# Side-chain swaps in a minibinder against a Prevotellaceae immunity protein

The target is a contact-dependent growth inhibition system immunity protein from Prevotellaceae.

Target sequence: MKMEQENNSKGLTARILGEQPTALQKTLNKTISQLLHHEWVGPTPTHDDSFIQQNLYRLYHTIVADLDIEDVRFLINQEILLDDMMPIALGYLRMNILAEGDFYEGDLLNAVLSVSNIFWENHLELKMSLKNIINENLGVIESSDIPRKVIRNTENFLFDS

Starting binder sequence: MSSEVLKLNGPGSVVTFDSELDGRRLSIEVRARKTFLARVDGEVRLAFIFAIPFRVDGGRLEYAEASAADPTVDQVLEAIRRTLAE

Folding the sequences together gives this model.
Amino acid sequence: MKMEQENNSKGLTARILGEQPTALQKTLNKTISQLLHHEWVGPTPTHDDSFIQQNLYRLYHTIVADLDIEDVRFLINQEILLDDMMPIALGYLRMNILAEGDFYEGDLLNAVLSVSNIFWENHLELKMSLKNIINENLGVIESSDIPRKVIRNTENFLFDS
Amino acid sequence: MSSEVLKLNGPGSVVTFDSELDGRRLSIEVRARKTFLARVDGEVRLAFIFAIPFRVDGGRLEYAEASAADPTVDQVLEAIRRTLAE
């Protein structure tokens, strides 16, 4: 069974999170600011500020239910709210291991794989879940024309000591 | 220094070209992924975050990124050079 991702990305984070344990579902209507437990500090970013800062400000005021796949990829890449974002990202990867944010096929997988080892050491159940997702999709990964760094990072994750 | 400016018309725009770097042949795609307003040389201008999938001598897909108000071939090649040096 394959999933049609293109036509149904709107609200997909909410659907994924709705399939998670009840504690994770409580975040659906919370903003990133609320999950972090503090407000944006300093002035509203302007054109003098980096894209990262401008995008973080927008996300601070976005509820989890309204995050799209690129928003999840971005937050994971910045290592923000990993406890909340990782289960959502793994949900996307279960549906399509090559799920794409804004940059390339597999960019979500690469962001997930690039998270520091400290996160994985403290979340062994999620680590095993990701290993299972990857192993179930090795054929798709190996036959795909995706960047070499994604392949390398997948191998490193599967075979870490 | 200036070089040829790539014509990107907004998110989803793609420009492809071949080039050469240090005697190696490059097949390059440049994809506009995000636009935002940025201050460049004292003026507010539209800038791009763009993806640069590329191949060296027809090999495996590689990936670089860059941002600029006026994306140029030289900026793309520099992003590629940095990626290959990693």

All structures and outcomes below are computed predictions that have not been checked by experiment.

## 1. Y63I

Binder Y63, on strand 4, rests against target Y104, P147 and K149. Swapping it for isoleucine gives a predicted loss relative to the starting design. The binder can no longer be placed reliably, perhaps because a short, branched side chain covers this patch less well than a ring.

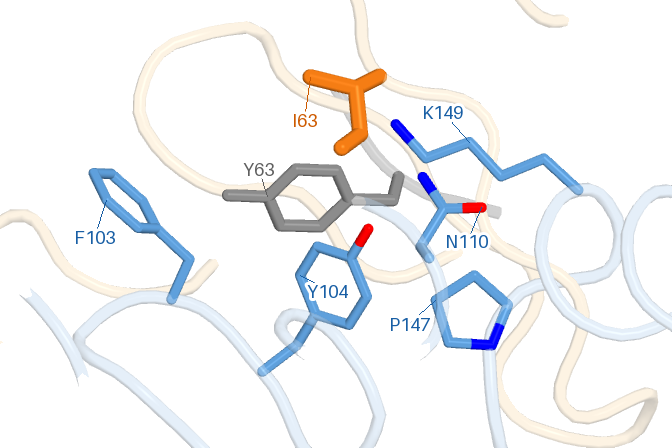
Y63I is overlaid on the earlier pose near target Y104, P147 and K149, with the old side chain gray, the new one orange and target residues blue. Dashes in these pictures mark polar contacts in a single prediction; a bond that most other predictions lack is treated as absent in the text.

## 2. Y63M

Methionine replaces the same tyrosine beside target Y104, P147 and K149. The result is a predicted loss, with no dependable binding arrangement. A flexible hydrophobic chain apparently does not substitute for tyrosine's flat ring and hydroxyl.

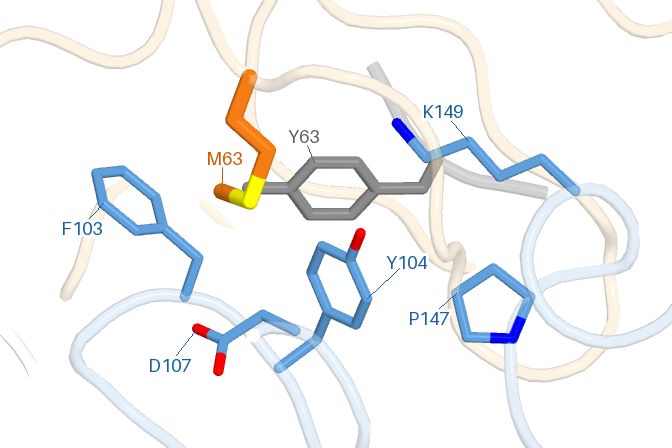
Y63M is overlaid on the earlier pose near target F103, Y104, P147 and K149.

## 3. R39Y

On strand 2, binder R39 shares a backbone hydrogen bond with target H47 and lies against target D48, forming a salt bridge. Tyrosine here brings a predicted loss and leaves the docking uncertain. Removing the positive charge opposite the aspartate is a plausible cause.

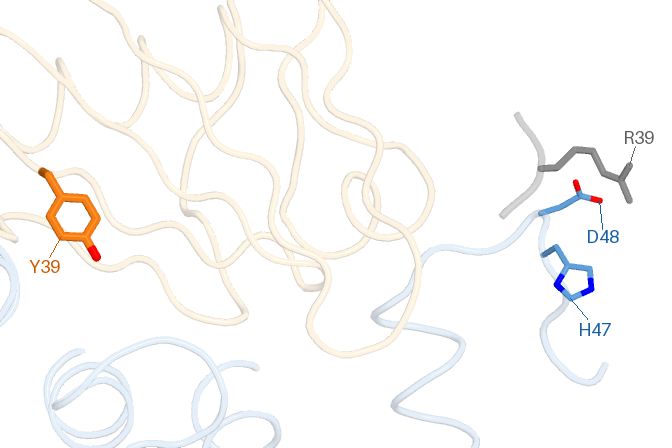
R39Y is overlaid on the earlier pose beside target H47 and D48.

## 4. L37V

Binder L37, also on strand 2, touches target H47. Shortening it to valine produces a predicted loss. No reliable complex emerges, but valine may simply lack the reach to meet the histidine.

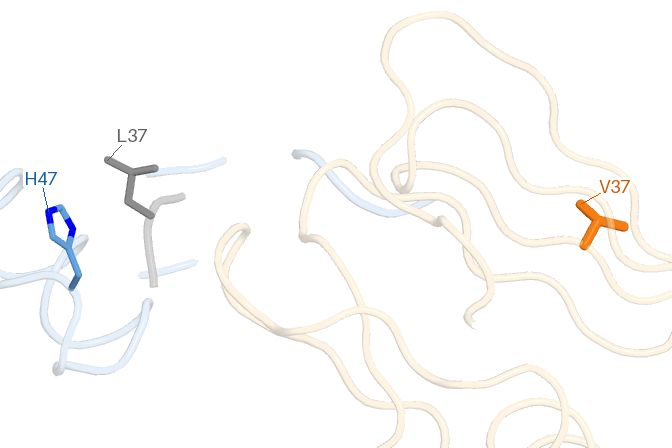
L37V is overlaid on the earlier pose beside target H47.

## 5. E62D, Y63L and E65D

These swaps all fall on strand 4. Binder E62 forms a salt bridge with target R148, binder Y63 covers the patch around target P147, and binder E65 touches target F103. Together they give a predicted loss, with the binder's position unresolved. The shorter side chains may fall short of their partners, though no single swap can be blamed.

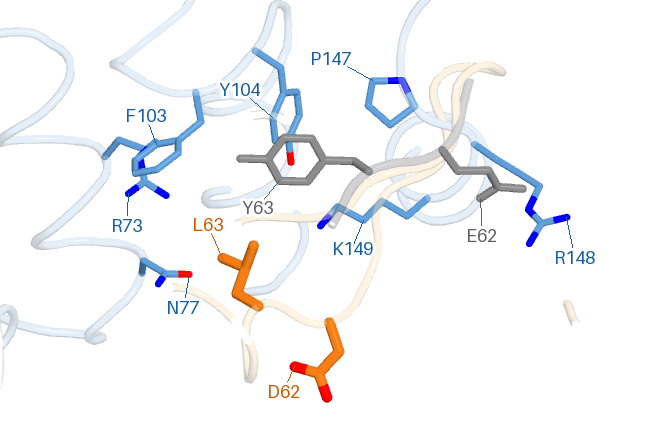
Y63L and E62D are overlaid on the earlier pose near target Y104, P147, R148 and K149.

## 6. R31F, R33D and L61I

On strand 2, binder R31 only grazes target F103, while binder R33 lies against that ring, pairs with target E100 and hydrogen-bonds to the target backbone at D102 and F103. Binder loop residue L61 contacts target D145, I146 and P147 and shares a backbone hydrogen bond with target R148.

A predicted loss follows, without a trustworthy placement. Aspartate at binder position 33 could be repelled by the nearby target acids, although the other swaps may contribute.

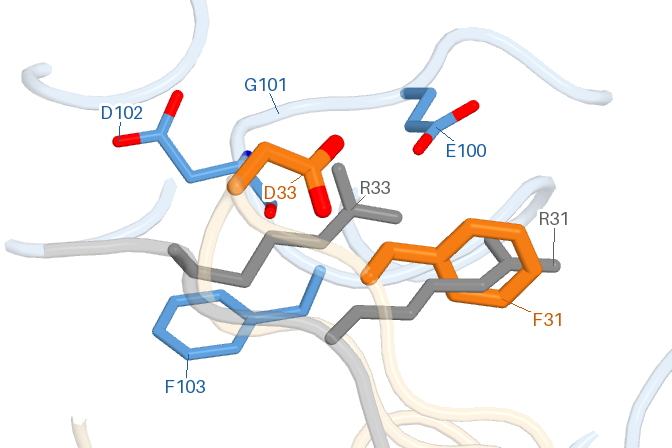
R33D and R31F are overlaid on the earlier pose near target E100, D102 and F103.

## 7. L46K

Binder L46, on strand 3, has no lasting contact with the target. Replacing it with lysine yields a large predicted gain, and L46K is carried forward in the best design so far. The lysine makes no steady contact either, so the interface contacts do not explain the gain.

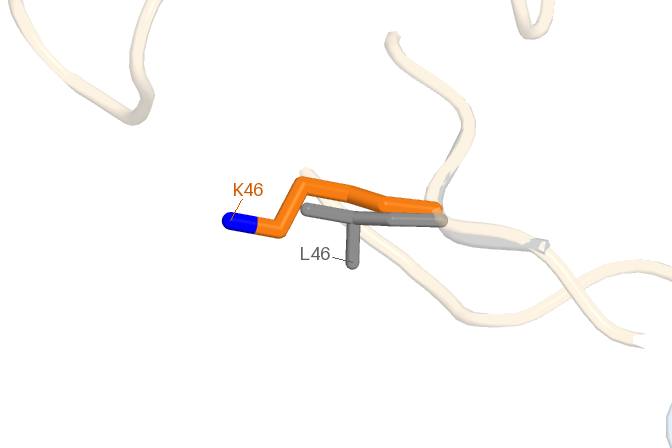
L46K is shown with no target residue close enough to draw.

## 8. Y63D

Aspartate takes the place of binder Y63 against target Y104, P147 and K149. Compared with the L46K design, the predicted loss is large, and the binding arrangement becomes uncertain. A small, charged group probably suits these rings poorly, even with a target lysine nearby.

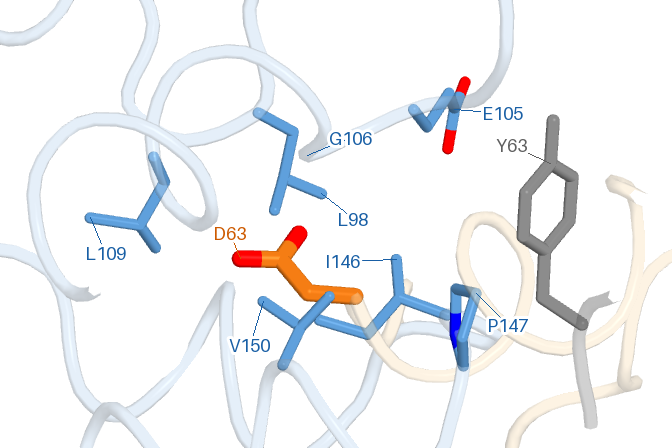
Y63D is overlaid on the earlier pose near target E105, I146, P147 and V150.

## 9. V76A

Binder V76 sits in helix 1 and does not consistently touch the target. Trimming it to alanine causes a large predicted loss, with no reliable docking. Target contacts offer no explanation, though the valine may support the binder's own fold.

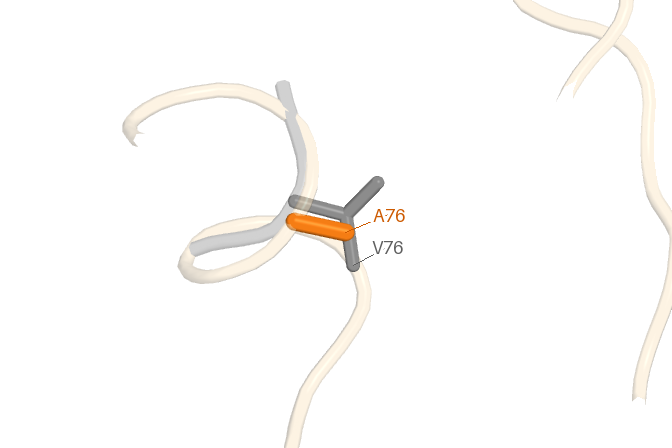
V76A is shown with no target residue within drawing range.

## 10. P71L

Leucine replaces binder P71, a loop residue with no steady target partner. This design shows a predicted loss. The leucine finds no partner either, leaving the cause unclear.

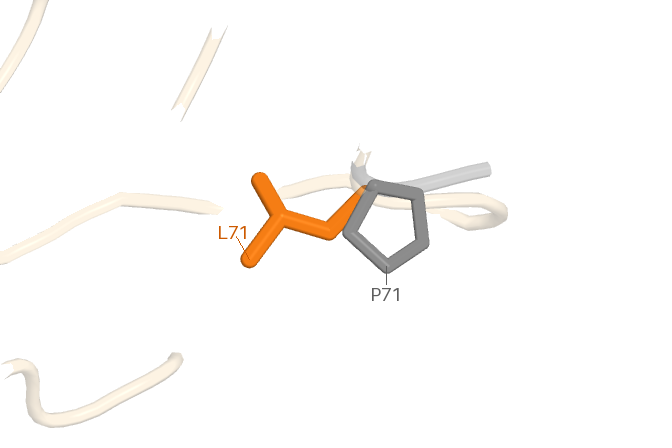
P71L is shown with no target residue near enough to include.

## 11. P53F

Binder P53, on strand 3, makes no persistent contact with the target. With phenylalanine there, the design shows a large predicted gain, and P53F joins L46K in the best design so far.

The new ring settles against target Y104, while binder R33 stops packing against target D102. The added aromatic contact probably helps. Removing proline, which lacks a backbone NH for sheet hydrogen bonding, may also steady the strand.

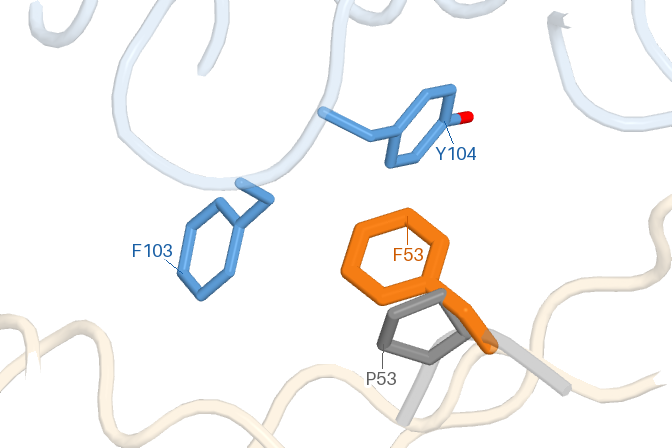
P53F is shown beside target F103 and Y104.

## 12. R33M, R39F and L61Y

Binder R33 and R39 form salt bridges with target E100 and D48, respectively, and binder L61 nestles against target D145, I146 and P147. Swapping all three leads to a large predicted loss, and the complex is no longer well defined. Lost charge pairing and crowding by the tyrosine are both possible causes.

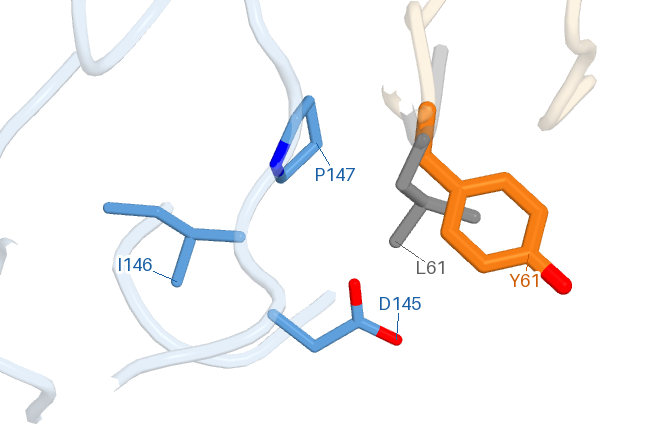
L61Y is shown beside target D145, I146 and P147.

## 13. Y63F

This swap removes only the hydroxyl from binder Y63, which contacts target Y104, P147 and K149. It registers as a predicted loss.

The phenylalanine touches target F103, Y104 and P147 but no longer K149, and binder K34 gains a salt bridge with target E70. A ring alone seems insufficient, and the hydroxyl may help the side chain reach the target lysine.

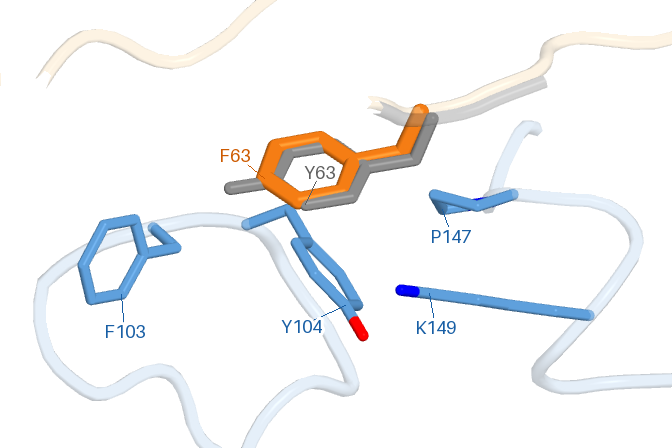
Y63F is shown among target F103, Y104, P147 and K149.

## 14. V15A, T16R and P71L

Binder V15 and T16 lie on strand 1 and P71 in a loop, all without steady target contacts. The combination delivers a predicted gain, so all three swaps enter the best design so far.

None of the new residues engages the target consistently, so their contacts do not account for the result. The loss with P71L alone in design 10 hints that the strand 1 swaps help, but that design also lacks P53F.

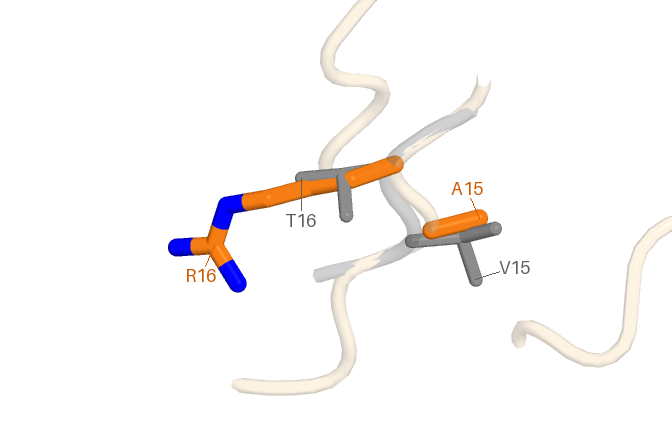
V15A and T16R are shown with no target residue close enough to draw.

## 15. R33K, R60I and Y63W

Binder R33 now rests on target F103 and hydrogen-bonds to its backbone. Binder loop residue R60 touches target R148, and binder Y63 keeps its usual patch. The three swaps amount to a predicted loss.

The lysine still touches target F103 but lacks the hydrogen bond, the isoleucine stays against target R148, and the tryptophan adds target F103 to the tyrosine's partners. The missing hydrogen bond may outweigh the wider ring contact, although this design cannot separate the effects.

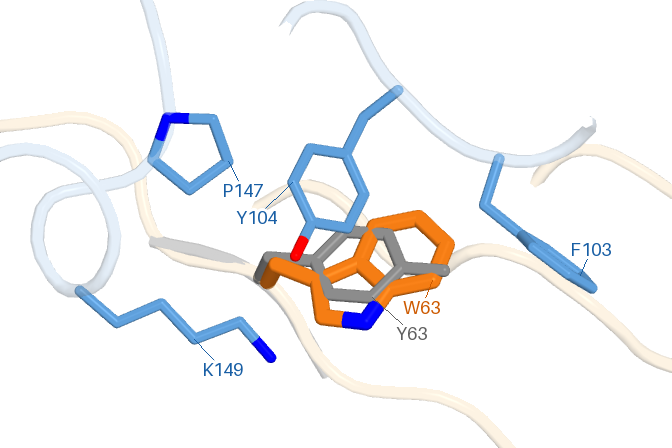
Y63W is shown among target F103, Y104, P147 and K149.

## 16. R39M, E62R and Y63A

Binder R39 and E62 pair with target D48 and R148, respectively, while binder Y63 covers target Y104, P147 and K149. A large predicted loss results, with no credible placement. The swaps remove both charge pairs, set like charges together and delete a ring, any of which could matter.

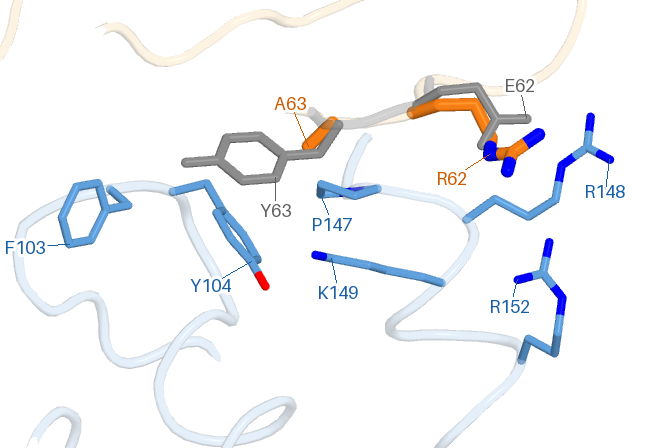
Y63A and E62R are overlaid on the earlier pose near target Y104, P147, R148 and K149.

## 17. L37S, E62D and Y63I

Binder L37 touches target H47 and makes a backbone hydrogen bond to target Q54. Binder E62 and Y63 engage target R148 and the neighboring patch. Here too the predicted loss is large and the docking unresolved. All three side chains shrink, which may loosen packing at several places at once.

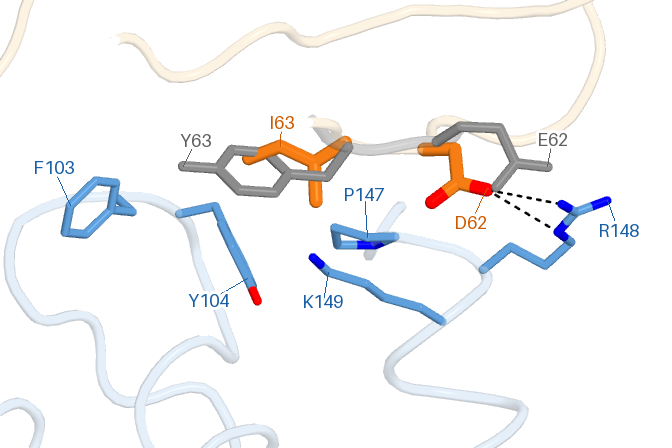
Y63I and E62D are shown near target Y104, P147, R148 and K149.

## 18. F36Y, R39V and Y63V

Binder F36, on strand 2, leans on target F51. Binder R39 meets target H47 and D48, and binder Y63 meets target Y104, P147 and K149. The outcome is a predicted loss.

Each new residue keeps those partners, and the backbone hydrogen bond to target H47 survives. However, the salt bridge to target D48 disappears, and binder K34 loses contact with target F103. These changes or the smaller side chain at binder position 63 could be responsible.

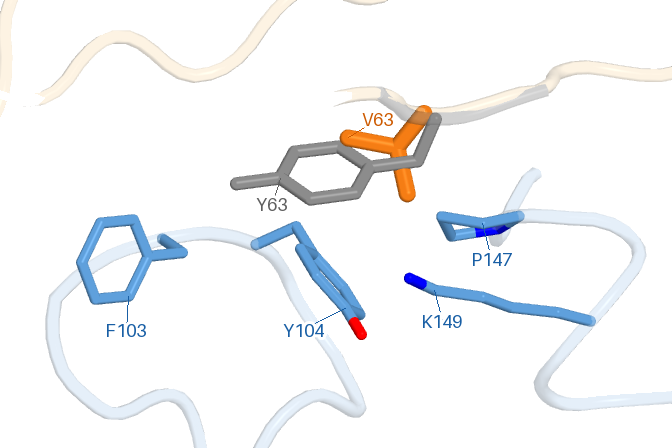
Y63V is shown among target F103, Y104, P147 and K149.

## The best design and what the predictions favor

Design 14 is the best overall. It carries V15A, T16R, L46K, P53F and P71L, and shows a large predicted gain over the start, with a confidently modelled interface.

Final binder sequence: MSSEVLKLNGPGSVARFDSELDGRRLSIEVRARKTFLARVDGEVRKAFIFAIFFRVDGGRLEYAEASAADLTVDQVLEAIRRTLAE

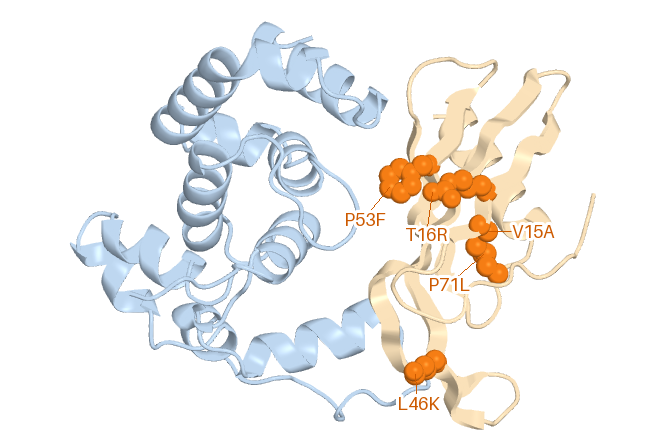
The final complex is shown with the target pale blue, the binder pale orange and the side chains that differ from the start as orange spheres.

The predictions favor aromatic and aliphatic side chains over the target's exposed rings. Binder F53 and Y63 both meet target Y104, and every design that replaces Y63 fares worse, even with phenylalanine. Binder F36 and I49 cover target F51, binder L37 and V44 meet target H47, and binder L61 lies along target D145 to P147.

Around this packing, the favored design matches charges: binder K34, R39 and R55 pair with target D102, D48 and D145, and binder E62 pairs with target R148. Binder R33 hydrogen-bonds to the backbone of target F103, while binder positions 39 and 61 add backbone-to-backbone bonds. Positions without steady target contacts also matter, with lysine preferred to leucine at binder position 46 and valine to alanine at 76.

In the binder, the predictions argue against replacing Y63, shortening L37 or removing the charge of R39. On the weaker evidence of combined swaps, they also discourage replacing R33 or L61 and shortening E62 or reversing its charge.